# Mutating a nanobody against a DUF2922 protein

The target was a DUF2922 domain-containing protein from Companilactobacillus: MKKLQLTFKTAKGQKRNLVLNYVSAELDTPTVRKAMDKIVASQLFEKDTVQLYTKVVGAKYVERTETSLFQEDMAV

The starting nanobody, numbered sequentially along its chain, was: QLQLVESGGGLVQAGGSLRLSCTASGSTDLMGWFRQGPGKEREFVAYIILDTGFIYYADSVKGRFTISRDNAKNTLYLQMNSLKSEDTAVYYCAAYSEDTPYYNVWGKGTRVTVSS

Backbone model:
Amino acid sequence: MKKLQLTFKTAKGQKRNLVLNYVSAELDTPTVRKAMDKIVASQLFEKDTVQLYTKVVGAKYVERTETSLFQEDMAV
Amino acid sequence: QLQLVESGGGLVQAGGSLRLSCTASGSTDLMGWFRQGPGKEREFVAYIILDTGFIYYADSVKGRFTISRDNAKNTLYLQMNSLKSEDTAVYYCAAYSEDTPYYNVWGKGTRVTVSS
């Protein structure tokens, strides 16, 4: 299942990821950017007096795929 | 004047379930749940961006809590399952609206106590 990774800058200038699970596949760029802008504008997300999402950096879909080549029986 | 009214808090045993409700008096763009436990800072729990349907959960509640919305009732829900003593907190509904410039809006909170 694909995850949507949103990347922001914190108020201290550090990069911070917000990872969305169970996202419907293939949201387009304008839709994702608008959602990120709303997260930034909301100013609801703070930890240890630092705003976590102050500037949009980027977004990407991330998918982990494992293809088994073989697996041996664990019986000796 | 956007107002948020929470309900549904109470006392529940560990492993139990509770559903919180938050009714908004007007249009919102982003709604979510936050909580503040004893001696802790307020922390994020879950939110939804209403026009896109984006939903995000804090790692501590993922798989146990479900956020949802009834658009006809303008009401946000938080279904809390498999409750743990560390979930004990005052739970706050919060919202952002483009029509409410400068400030987000917070409810008064509803207390959830999970007995172990």

All structures and binding effects here were computed, so experiments might tell a different story.

1. The first variant changed the binder's phenylalanine 54 to leucine. The starting design could not be placed reliably on the target, so Phe54 had no known partners. The mutation was predicted to leave binding about equally strong and was not kept. Leu54 did settle against target Leu4, Leu20, Val23 and Leu27, a plausible home for a greasy side chain.

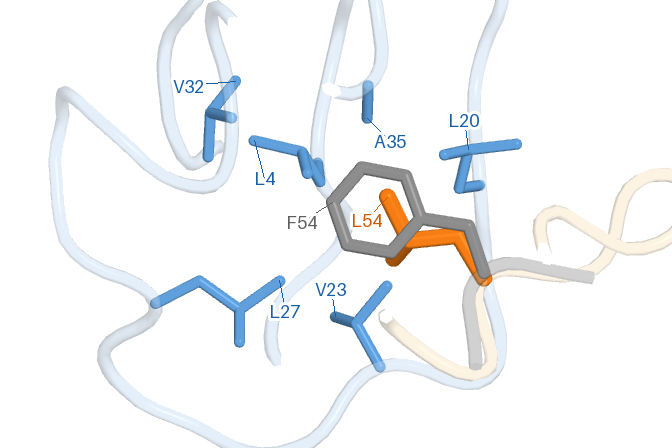
Phenylalanine 54 (old, gray) to leucine (new, orange), with target residues including Leu4, Leu20 and Leu27 in blue. In every panel, a dashed line is a polar contact in that particular model; the text counts only contacts that most of the models share.

2. Next came tyrosine 47 to arginine, tyrosine 96 to methionine and asparagine 104 to threonine, all without known starting contacts. Once these were introduced, the nanobody became a weaker binder in the prediction. Its placement stayed uncertain, and no single mutation could be blamed.

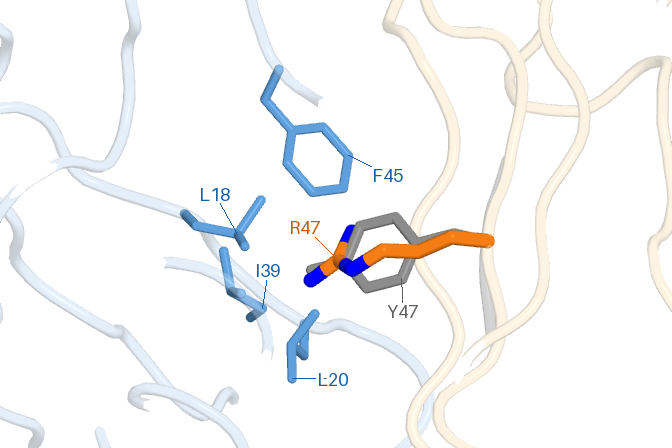
Tyrosine 47 to arginine, with target Leu18, Leu20, Ile39 and Phe45.

3. Another variant of the unplaced starting design combined tyrosine 47 to histidine, aspartate 51 to glutamate and tyrosine 56 to threonine. Swapping these in left a weaker predicted binder. No dependable structure emerged to explain why.

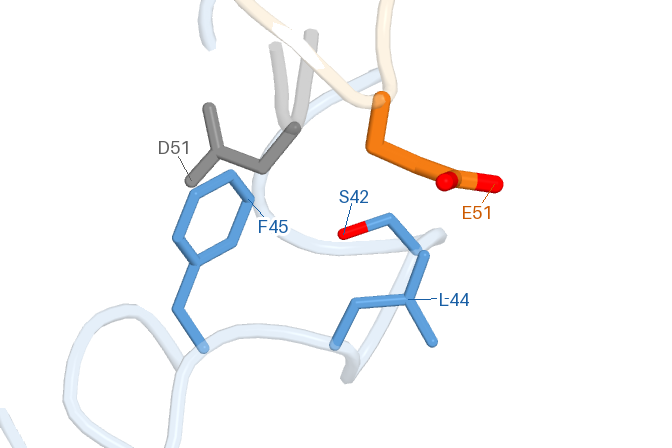
Aspartate 51 to glutamate, with the old binder overlaid on the new pose and target Ser42, Leu44 and Phe45.

4. Glutamate 98 to serine removed a negative charge whose partners were likewise unknown. Predicted binding afterward was roughly unchanged. The complex remained ill defined, and the starting design stayed the current lead.

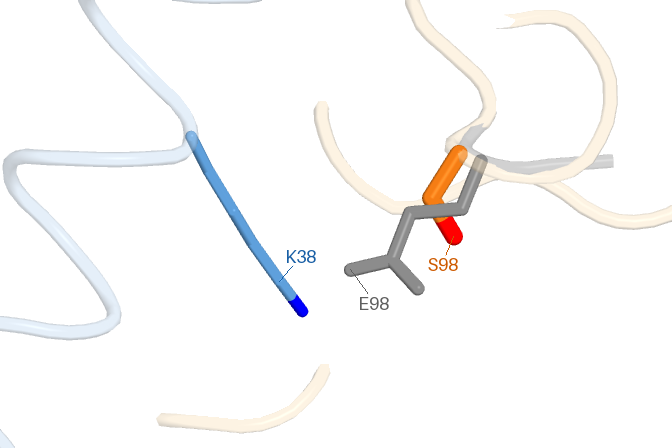
Glutamate 98 to serine, with target Lys38.

5. Threonine 52 to valine replaced a hydroxyl with a methyl, again with no established contacts. Here was the verdict: the variant was predicted to bind better, and it became the current lead. The binder now had a defined position, with Val52 against Thr31 on the target's helix, perhaps because this spot suited a nonpolar neighbor.

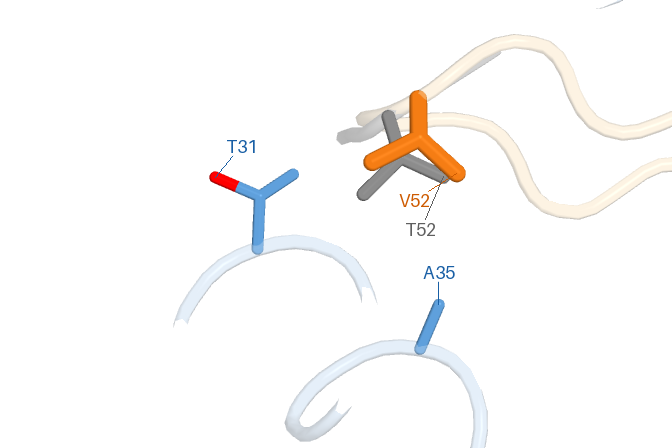
Threonine 52 to valine, with target Thr31 and Ala35.

6. Isoleucine 49 to valine trimmed a side chain resting on Ala35 and Ile39 of that target helix. This rendered the binder about as potent as the current lead in the model, and it was set aside. Val49 kept both partners, while binder Tyr47 reached target Ile39 and binder Val52 reached target Ala35, possibly offsetting the lost bulk.

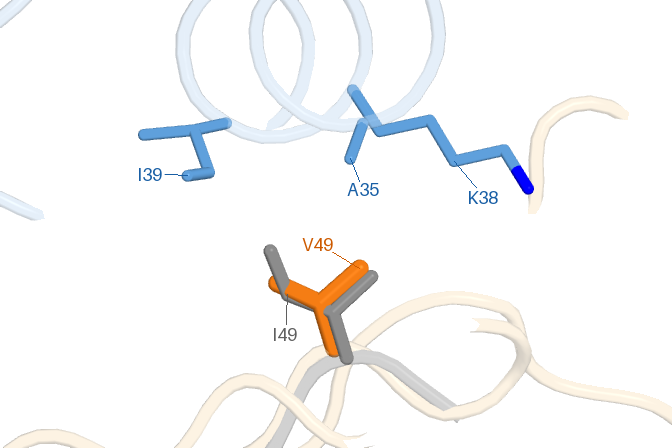
Isoleucine 49 to valine, with target Ala35, Lys38 and Ile39.

7. Tyrosine 47 to phenylalanine removed the hydroxyl from a ring touching target Phe45. With that change, the nanobody became a far tighter predicted binder and the current lead. Phe47 met target Leu18 and Ile39 as well as Phe45. The hydroxyl had probably been costly to bury among these oily side chains.

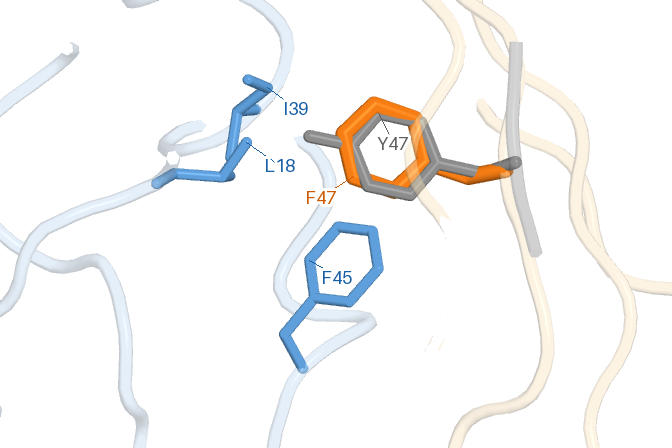
Tyrosine 47 to phenylalanine, with target Leu18, Ile39 and Phe45.

8. Isoleucine 49 to aspartate put a charge where the binder leaned on target Ala35 and Ile39. The swap left a much weaker binder in the model. Asp49 gave up that packing for a salt bridge to target Lys38, while binder Asp29 lost its own bridge to that lysine. Binder Val52 gained target Leu27, but trading one bridge for another apparently could not repay the lost nonpolar contact.

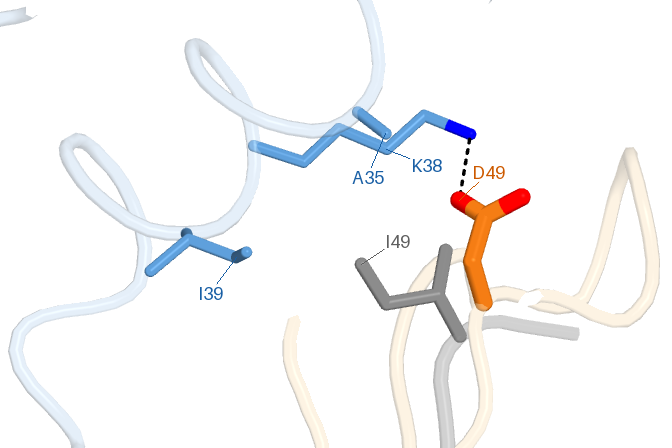
Isoleucine 49 to aspartate, with target Ala35, Lys38 and Ile39.

9. Tyrosine 102 to valine shrank a residue with no lasting hold on the target. Computed binding afterward was about the same, and the current lead stood. Val102 made no consistent contact either, which likely explained the indifference.

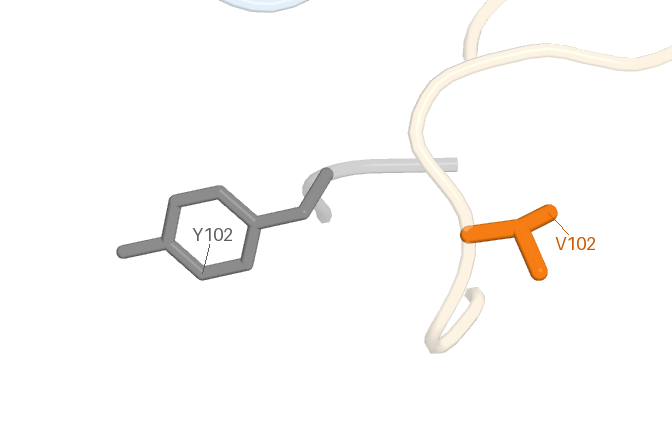
Tyrosine 102 to valine, with the old binder overlaid on the new pose and no target residue near enough to draw.

10. Alanine 95 to aspartate altered a residue that only grazed target Leu44. The upshot was that this variant was expected to bind far worse. Asp95 found no stable target partner, and binder Leu30 lost touch with target Phe45. A larger, charged group may have disturbed the nanobody's own packing.

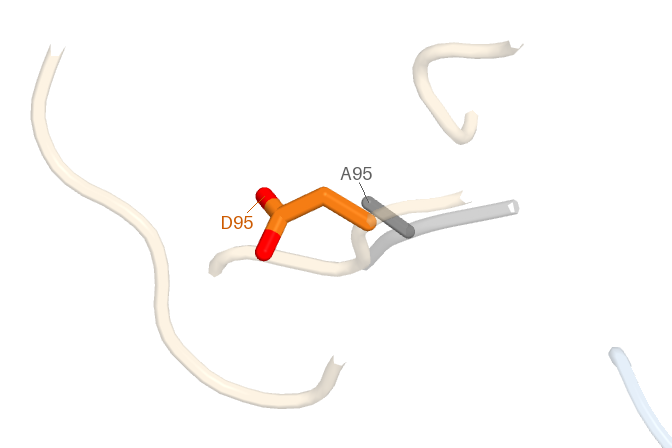
Alanine 95 to aspartate, with no target residue near enough to draw.

11. Phenylalanine 54 to valine removed a ring that now sat among target Leu4, Leu20, Val23, Leu27 and Ala35. The mutation was predicted to make the binder less potent than the current lead. Val54 reached only Leu20 of that group, and binder Leu30 lost target Phe45. Valine was probably too short for a patch that leucine had largely spanned. Gains elsewhere, including a salt bridge from binder Asp51 to target Lys34, did not compensate.

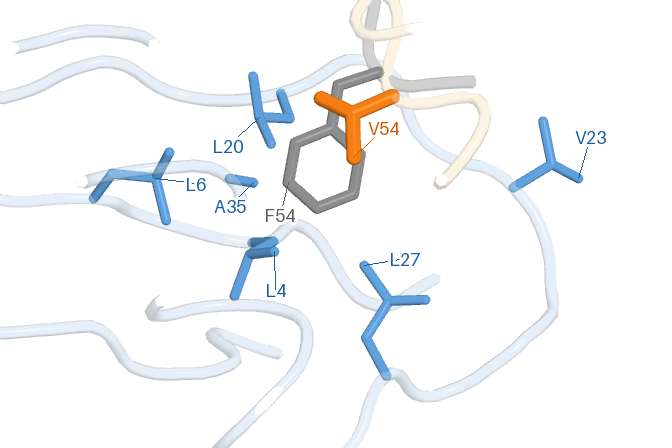
Phenylalanine 54 to valine, with target residues including Leu4, Leu20, Val23 and Leu27.

12. Aspartate 51 to asparagine neutralized a residue that formed a salt bridge with target Lys38. Once it was introduced, modelled binding became far weaker. The variant could no longer be positioned with confidence. Since the two side chains are similar in shape, the missing charge was the likely cause.

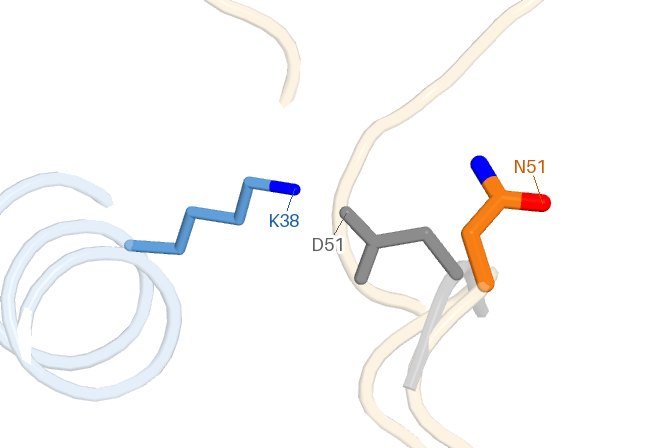
Aspartate 51 to asparagine, with the variant overlaid on the earlier pose and target Lys38.

13. Isoleucine 49 to valine, phenylalanine 54 to tryptophan and tyrosine 103 to proline came together. Binder Ile49 had touched target Ala35 and Ile39, Phe54 had occupied the target's leucine-rich patch, and Tyr103 had lacked a regular partner. Swapping in all three left a stronger predicted binder, which became the current lead. Trp54 contacted target Leu4, Leu6, Leu20, Leu27, Val32, Ala35, Met36 and Ile39. Val49 retained target Ile39, Pro103 met target Gln43, and binder Val52 gained target Leu27 and Ala35. The larger ring may have better filled the space between strands and helix, though its contribution was not isolated.

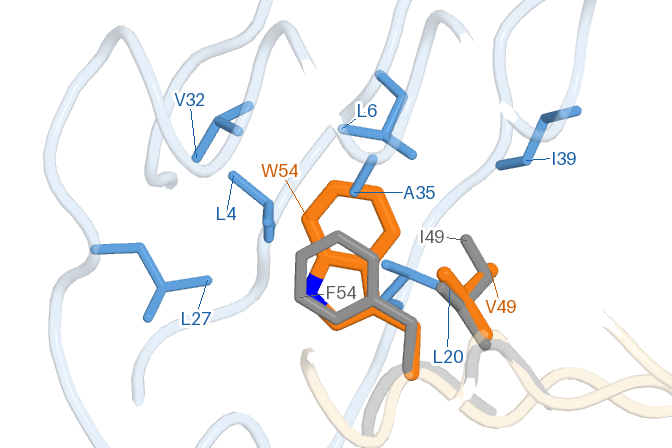
Phenylalanine 54 to tryptophan and isoleucine 49 to valine, with target residues including Leu6, Leu20, Val32 and Ile39.

14. Aspartate 51 to glutamine replaced the salt-bridge partner of target Lys38 with a longer, neutral amide. Predicted binding afterward was sharply reduced. Gln51 still hydrogen-bonded to the lysine, suggesting that a neutral bond could not stand in for paired charges.

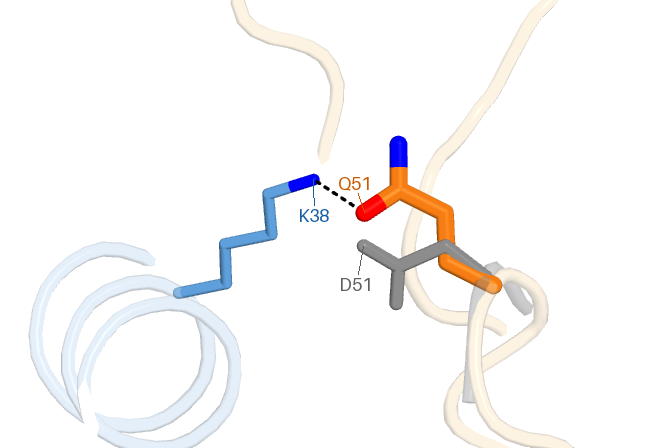
Aspartate 51 to glutamine, with target Lys38.

15. Tyrosine 96 to histidine changed a ring lying along target Lys38, Ala41 and Ser42. The story here was that the variant was modelled to bind about the same, and it was not adopted. His96 kept those neighbors, so a smaller ring seemed sufficient, although binder Asp29 lost its salt bridge to target Lys38.

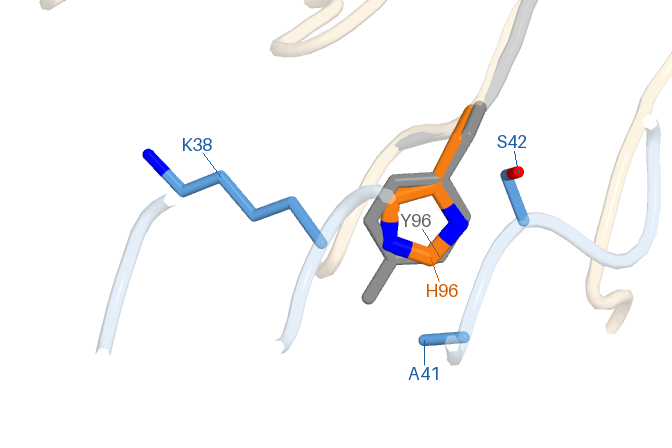
Tyrosine 96 to histidine, with target Lys38, Ala41 and Ser42.

16. Tyrosine 96 to phenylalanine took the hydroxyl off the same helix-facing ring. This was expected to render the binder about as potent as the current lead, which stayed in place. Phe96 also covered target Lys38, Ala41 and Ser42, implying that the hydroxyl added little.

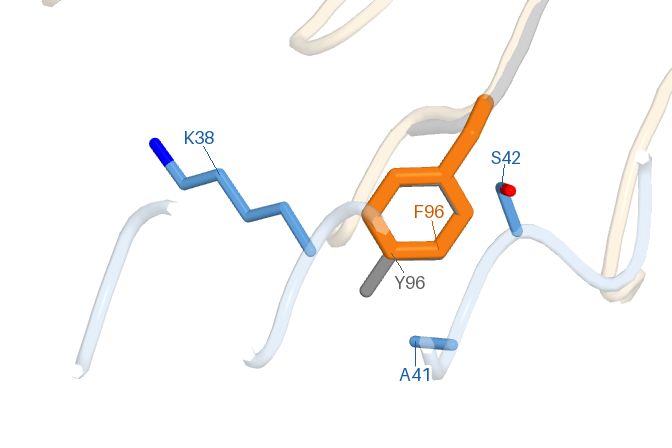
Tyrosine 96 to phenylalanine, with target Lys38, Ala41 and Ser42.

17. Tyrosine 56 to histidine altered a contact with Leu18 and Leu20 on a target strand. Once it was made, predicted binding was neither clearly tighter nor weaker, and tyrosine was retained. His56 held target Leu18 and exchanged Leu20 for a hydrogen bond to the backbone of target Val19, plausibly an even trade.

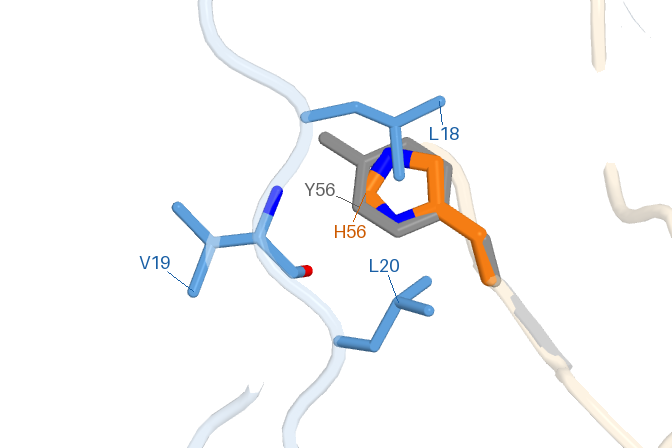
Tyrosine 56 to histidine, with target Leu18, Val19 and Leu20.

The best design overall was variant 13, carrying Phe47, Val49, Val52, Trp54 and Pro103. It was predicted to bind far better than the start, in a confidently modelled complex.

Its sequence was: QLQLVESGGGLVQAGGSLRLSCTASGSTDLMGWFRQGPGKEREFVAFIVLDVGWIYYADSVKGRFTISRDNAKNTLYLQMNSLKSEDTAVYYCAAYSEDTPYPNVWGKGTRVTVSS

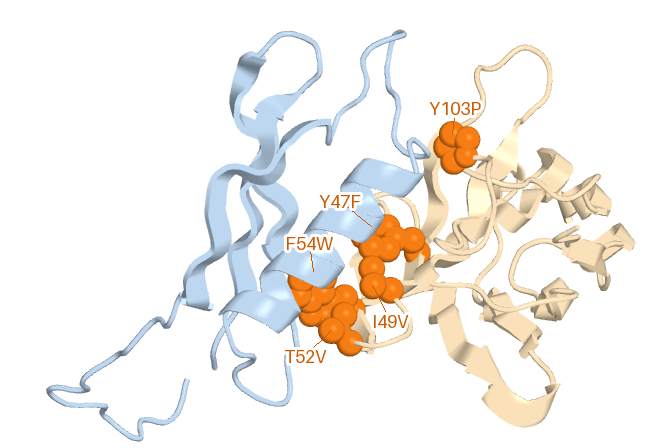
The final complex, with the target pale blue, the binder pale orange and side chains that differ from the start as orange spheres.

Against this target, the predictions favored a broad nonpolar face with an acidic partner for target Lys38. On the binder, that meant phenylalanine at 47 against target Leu18, Ile39 and Phe45, valine at 52, and isoleucine or valine at 49 along the helix. Position 54 suited a large hydrophobic side chain, with tryptophan in the best combination. Aspartate at 51 supplied the key charge, while the bridge from binder Asp29 seemed more dispensable. Positions 56 and 96 accepted other rings, and binder Leu30, Phe34, Phe44, Asn104 and Trp106 gathered around the target loop bearing Leu44 and Phe45. The predictions argued against tyrosine's hydroxyl at 47, aspartate at 49 or 95, a neutral amide at 51, and a side chain as short as valine at 54.